# Meeting a Mixed Surface: A Small Helical Binder on a DUF1883 Domain

Some protein surfaces offer a binder one dominant feature, such as a greasy pocket or a strongly charged face. This one offers several at once. The target is a DUF1883 domain-containing protein from Morganellaceae, and the chosen site places exposed aromatic rings beside acidic side chains, with small polar groups between them. A binder must therefore cover nonpolar surface while also answering negative charge and hydrogen-bonding groups. The binder here is a minibinder of 91 residues. Everything below, structures and binding effects alike, was computed; no protein was made or tested.

Target sequence: MPSVSHVLTREYLESETTLSITCSHQTNVLVMDDENYAAFKNDEPYDWIGGFSSVFPVRITVSTPGYWNIVFSLPDTLSSSEFDYVINKR

Starting binder sequence: SLAEALKEIFLEIAKLARDGSATVDELFEIFYNGLRAYLKENGIDPEKYSVDSLRKLFNHYFPKLMNKPPEKIEEAAEELGKEAAKRLLAQ

The two are predicted to dock like this:
Amino acid sequence: MPSVSHVLTREYLESETTLSITCSHQTNVLVMDDENYAAFKNDEPYDWIGGFSSVFPVRITVSTPGYWNIVFSLPDTLSSSEFDYVINKR
Amino acid sequence: SLAEALKEIFLEIAKLARDGSATVDELFEIFYNGLRAYLKENGIDPEKYSVDSLRKLFNHYFPKLMNKPPEKIEEAAEELGKEAAKRLLAQ
Repeated sequence: MPSVSHVLTREYLESETTLSITCSHQTNVLVMDDENYAAFKNDEPYDWIGGFSSVFPVRITVSTPGYWNIVFSLPDTLSSSEFDYVINKR
Repeated sequence: SLAEALKEIFLEIAKLARDGSATVDELFEIFYNGLRAYLKENGIDPEKYSVDSLRKLFNHYFPKLMNKPPEKIEEAAEELGKEAAKRLLAQ
């Protein structure tokens, strides 16, 4: 069975930054801090903003300045080499 | 059973998420209210689990559910429903 994979980009974001994200495939688009990213990697309960998106662009706003992890949790049938995305910040 | 209730809730959530007809907050409300209804119908305190605890449970399983292809969604909902039930009963 195919394994779950993800693509990560880590960005410093100012307060009230809105990310406009377009992906090549339907996918989970999850934004989280470092603590929650560690929990995600350890298969432990975690918090995120965003969700599963089938329509793009998806807009996600962070309210707290800092480093944020933008995680694309890919469908089981898709490898990271087949996935592309574009992020625009505002 | 709790696992069967969670399976049916996950199936509904997956259909709505894939259709794009519900926001993630609306999907959480379905999960939250569905679970509370099950507890109440079975004589269990619907406040047994905090909203924060149930949000974390939803956040843990929702992405896993949506990573499964549509043709395997029922199997995934059943499997994840059992896992979620075990986590709840362990609390």

On the target, W48 and F52 supply the aromatic surface, D43, E44, D47 and D76 the negative charge, and N28, S54 and S73 polar groups. The starting binder answers mostly with helix 3. Its F62, P63 and M66 cover nonpolar surface, K56 and K64 form salt bridges with D47 and D43, and N59 and N67 make hydrogen bonds. K68, just beyond the helix, pairs with D76. This design was the first baseline. Each mutation was made on the baseline of the moment and replaced it only if predicted to bind better.

## The aromatic patch and neighboring D47

The first trial was F62Y, in helix 3. Its predicted effect on binding was neutral, and the baseline stayed as it was. The binder's F62 lay against the target's W48 and F52, and Y62 did the same. Tyrosine keeps the aromatic ring and adds a hydroxyl, which found no partner on the target.

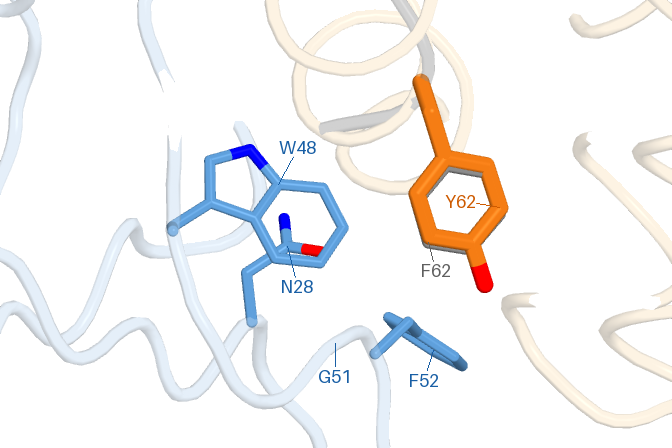
F62Y beside the target's W48 and F52, with the old side chain in gray, the new one in orange and the target's residues in blue. Dashes in these pictures mark polar contacts in a single prediction; the discussion ignores those that don't recur across predictions.

The next trial, N59Y, lay one helical turn earlier. With Y59 in place, the target was predicted to be engaged about as well as by the baseline, which was kept. N59 had touched W48 and hydrogen-bonded to D47. Y59 kept the contact with W48, and the backbone hydrogen bond there, but lost the one to D47. The added aromatic surface may have offset that loss.

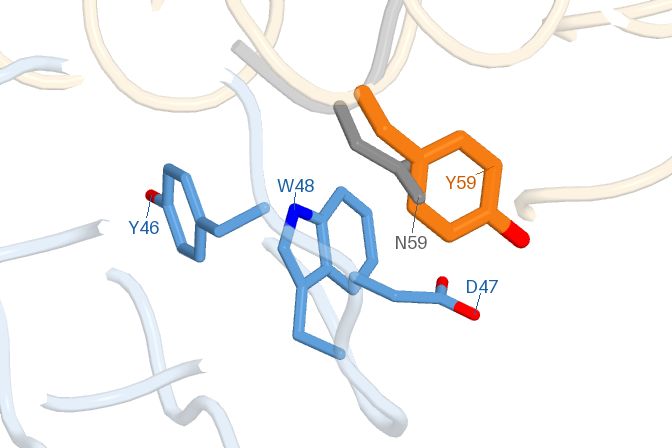
N59Y near the target's Y46, D47 and W48.

Trial 3 returned to position 62 with F62I. When isoleucine was introduced, the modelled complex was no different in strength, so the baseline was unchanged. Unlike phenylalanine, I62 made no lasting contact with the target. The contacts with W48 and F52 seen at this position were therefore apparently not essential to the prediction.

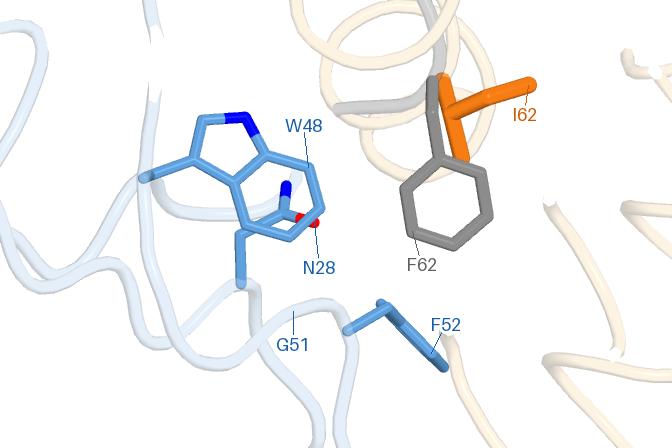
F62I beside the target's W48 and F52.

## The charged rim

Trial 4 was K68Y, in the loop after helix 3. The mutation was predicted to leave complex formation unaffected, and the baseline stood. K68 had formed a salt bridge with the target's D76, while Y68 only grazed M1. A backbone hydrogen bond between N67 and D76 also disappeared, but A17 and G20 gained backbone hydrogen bonds to S54, which may have compensated.

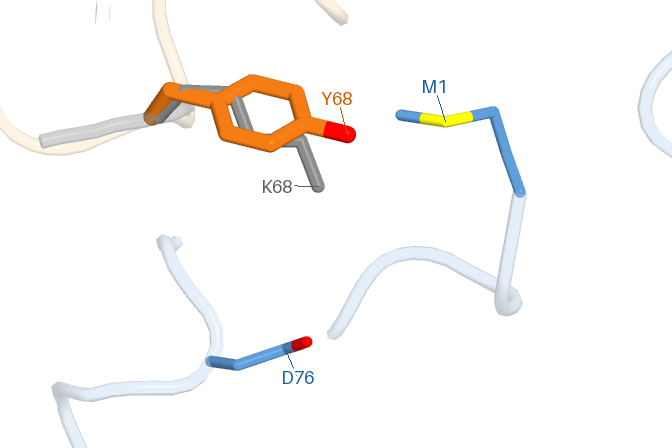
K68Y near the target's M1 and D76.

Trial 5 was K64H, in helix 3. Its predicted effect on binding was negative, so K64 was retained. The lysine had formed a salt bridge with the target's D43, and H64 made a hydrogen bond to the same residue. Histidine is often uncharged near neutral pH, so a weaker answer to the acid is a likely reason.

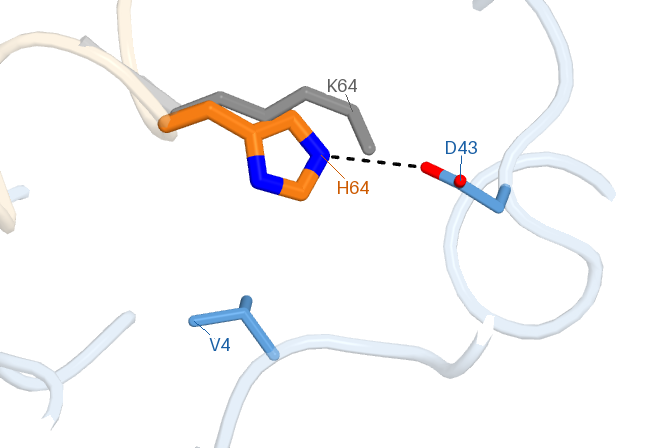
K64H facing the target's D43, with V4 nearby.

## Helix 3 and its far end

Trial 6 was N67F, near the end of helix 3. With F67 in place, the target was predicted to be engaged far worse than by the baseline, which was kept. N67 had hydrogen-bonded to the target's N28 and S73, touched P75 and made a backbone hydrogen bond with D76. F67 instead lay against S5, L74, P75 and D76. It gained contact area, but its nonpolar ring could not replace the side chain's hydrogen bonds, a probable cause of the large loss.

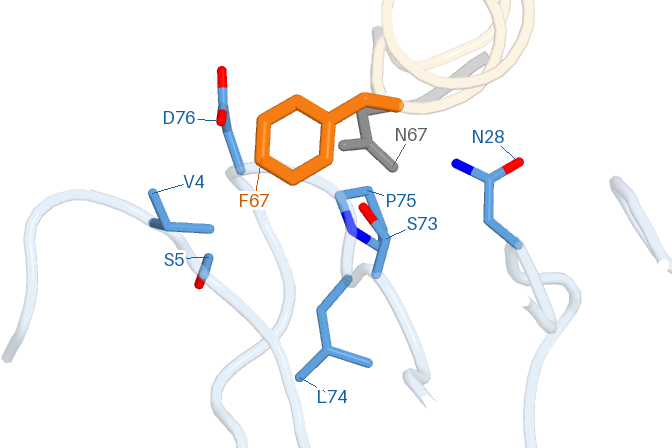
N67F among the target's N28, S73, L74, P75 and D76.

Trial 7 was F62K. When lysine was introduced, the complex was predicted to be no different in strength, and the baseline remained. K62 had no lasting contact with the target, although the binder's K56 now also touched P45, Y46 and D47. Aromatic, aliphatic and charged side chains had now all been predicted to perform alike at position 62.

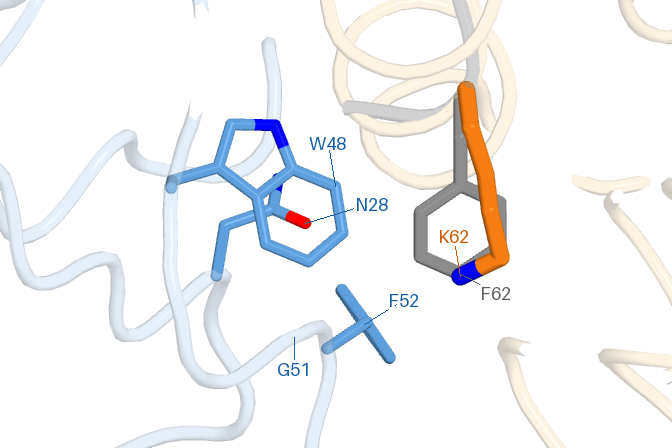
F62K beside the target's W48 and F52.

Trial 8 was N59E. The mutation was predicted to disfavor complex formation, and N59 was retained. E59 still touched W48 and kept the backbone hydrogen bond there, but it set a negative charge close to the target's D47. Repulsion is the likely reason: Y59, which also lacked the hydrogen bond to D47 but carried no charge, had cost nothing clear. New backbone hydrogen bonds from A17, R18 and G20 to S54 did not rescue the prediction.

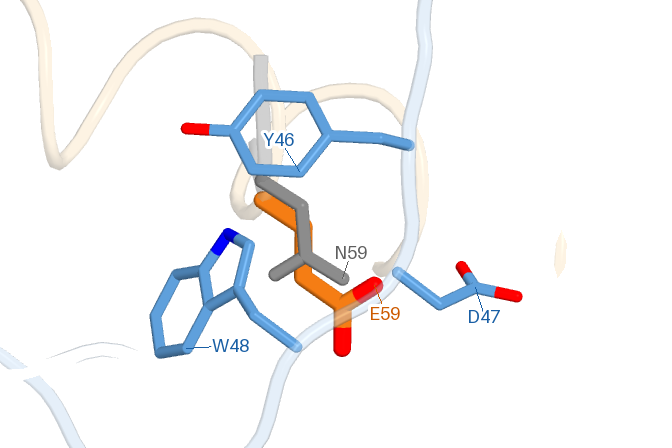
N59E near the target's Y46, D47 and W48.

Trial 9 was K68R. Its predicted effect on binding was neutral, so the baseline carried on. R68 preserved the salt bridge with the target's D76, as might be expected when one positively charged side chain replaces another.

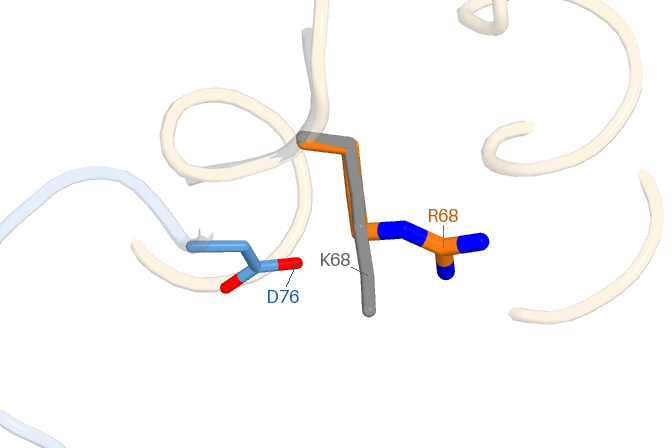
K68R facing the target's D76.

## Helix 4, helix 1 and the loop after it

Trial 10 was E75K, in helix 4. With K75 in place, the target was predicted to be engaged about as well as by the baseline, which did not change. Neither side chain had a lasting contact with the target, so even this reversal of charge had little to act on.

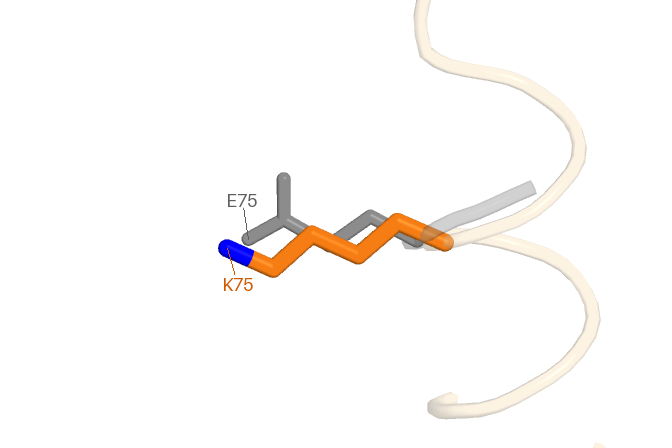
E75K, with no target residue close enough to be drawn.

Trial 11 was A17Y, in helix 1. When tyrosine was introduced, the complex was predicted to be no different in strength, and A17 stayed. A17 had only brushed the target's F52. Y17 lay against it and hydrogen-bonded to its backbone, but the binder's F62 lost its own contact with F52. One contact may simply have replaced another.

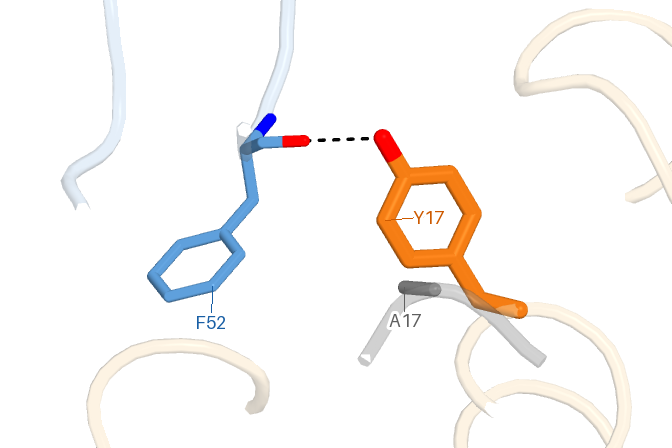
A17Y beside the target's F52.

Trial 12 was G20E, in the loop between helices 1 and 2. The mutation was predicted to favor complex formation, and the design carrying E20 became the new baseline. G20 had hardly met the target's S54. E20 hydrogen-bonded to both the side chain and the backbone of S54, and K56 now reached P45 and Y46 as well as D47. The new polar contacts are a plausible source of the gain.

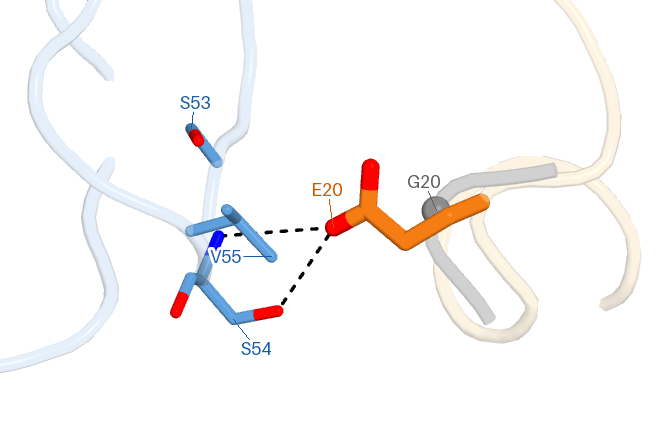
G20E near the target's S53, S54 and V55.

## Helix 3 and the loop, revisited

Trial 13 was N59D, made on the E20 baseline. Its predicted effect on binding was strongly negative, so N59 was kept. In this baseline N59 hydrogen-bonded to D47 and to the backbone of Y46, and D59 lost both. It kept its contact with W48 but, like E59, brought negative charge close to D47, where repulsion again probably weakened binding.

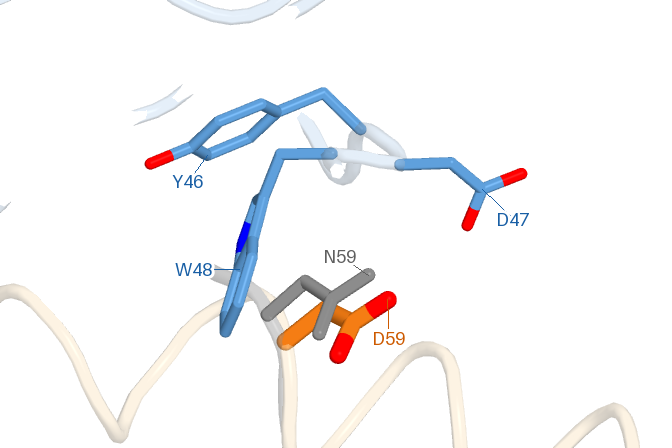
N59D near the target's Y46, D47 and W48.

Trial 14 was M66D, in helix 3. With D66 in place, the target was predicted to be engaged far worse than by the baseline, which was retained. M66 had lain against the target's F52. The mutant complex could not be modelled reliably, so there are no new contacts to compare, but a charged side chain is a poor substitute for a nonpolar one against an aromatic ring.

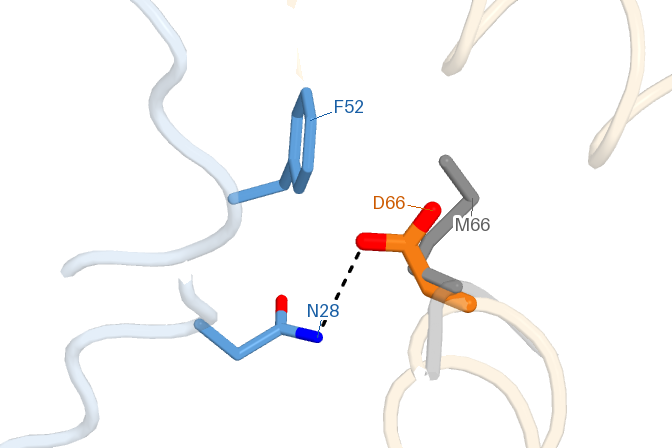
M66D near the target's N28 and F52.

Trial 15 was E20F, in the loop. When phenylalanine was introduced, the complex was predicted to be weaker, and E20 stayed. F20 had no lasting contact with the target and cannot make the side-chain hydrogen bonds that E20 made to S54. Their loss is a likely reason, though K56 also lost its contacts with P45, Y46 and D47.

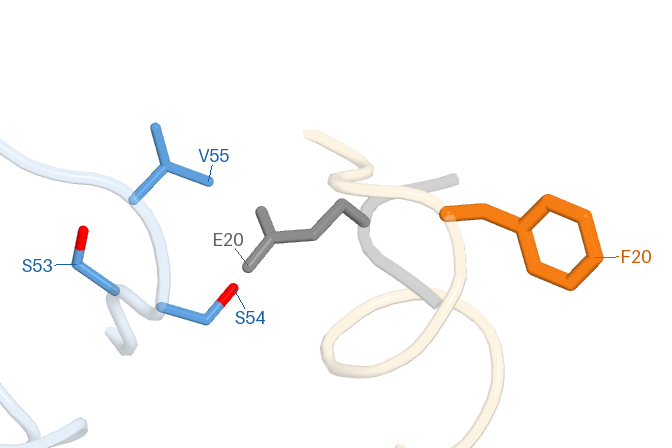
E20F near the target's S53, S54 and V55.

Trial 16 was P63V, in helix 3. The mutation was predicted to favor complex formation, and the design with both E20 and V63 became the baseline. V63 kept the contacts of P63 with the target's N28, L30 and W48, including the backbone hydrogen bond to N28. Nearby, H60 gained contact with Y46 but lost a hydrogen bond, as did N67. These changes do not clearly explain the improvement.

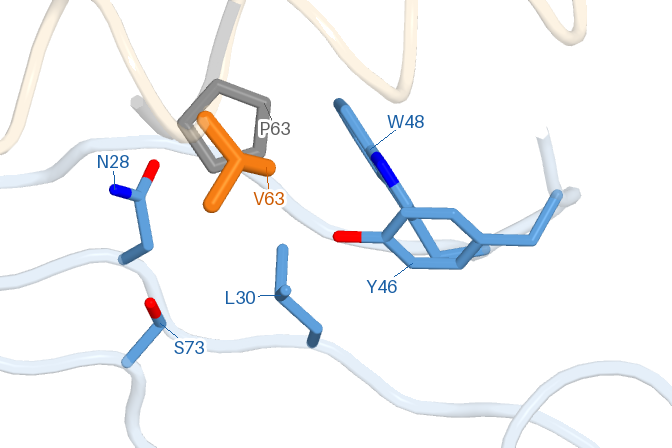
P63V among the target's N28, L30 and W48.

Trial 17 was L57F, also in helix 3. Its predicted effect on binding was neutral, so L57 stayed. Both side chains only skimmed the target's P45, and the larger ring gained no firmer hold there.

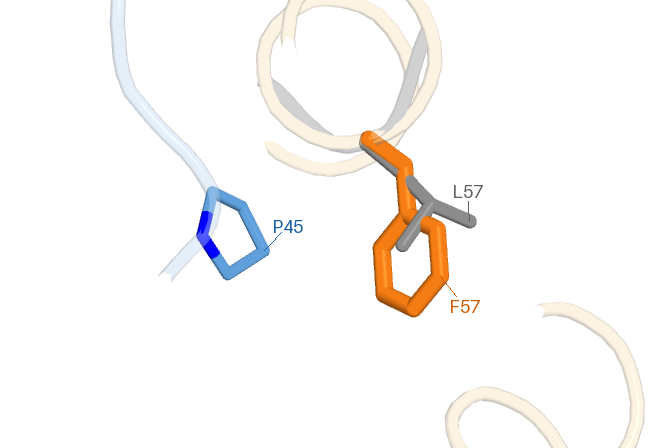
L57F near the target's P45.

The best design overall was therefore the one from trial 16, which differs from the start by G20E and P63V. It was predicted to bind far better than the starting design.

Final binder sequence: SLAEALKEIFLEIAKLARDESATVDELFEIFYNGLRAYLKENGIDPEKYSVDSLRKLFNHYFVKLMNKPPEKIEEAAEELGKEAAKRLLAQ

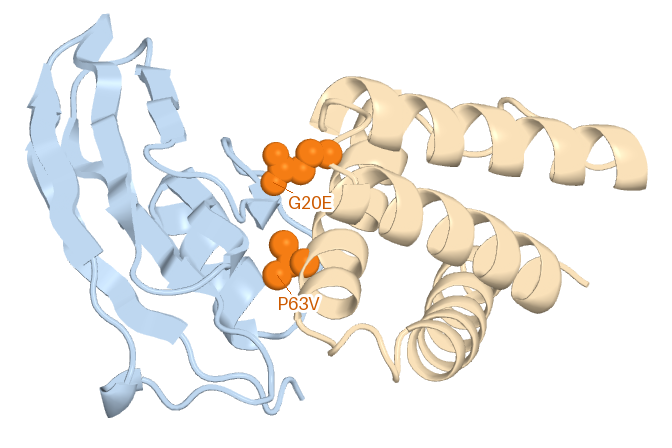
The whole final complex, with the target in pale blue, the binder in pale orange and the changed side chains, E20 and V63, as orange spheres.

## What this target wants from a binder

The predictions favor a helix that meets the target's aromatic patch while keeping polar and positively charged groups at its acidic edge. Facing F52, position 66 appears to need a nonpolar side chain such as methionine, and aspartate should be avoided. Position 63 favored valine over proline against N28, L30 and W48, for reasons the contacts leave open. Position 62 tolerated every mutation tried, despite its place beside W48 and F52.

Near D47, position 59 suits a neutral side chain. Asparagine and tyrosine were predicted to perform about equally, while both acids were harmful. Position 64 favored lysine over histidine opposite D43. Position 68 was more forgiving: arginine kept the salt bridge with D76 and tyrosine lost it, yet neither clearly changed predicted binding.

Two positions seem to call for hydrogen bonding. Asparagine at 67 serves N28 and S73, and phenylalanine there was predicted to be very costly. Glutamate at 20 serves S54, and was favored over both glycine and phenylalanine. The broader lesson is to match each part of the surface in kind, and not to assume that a larger side chain or a new contact will improve binding.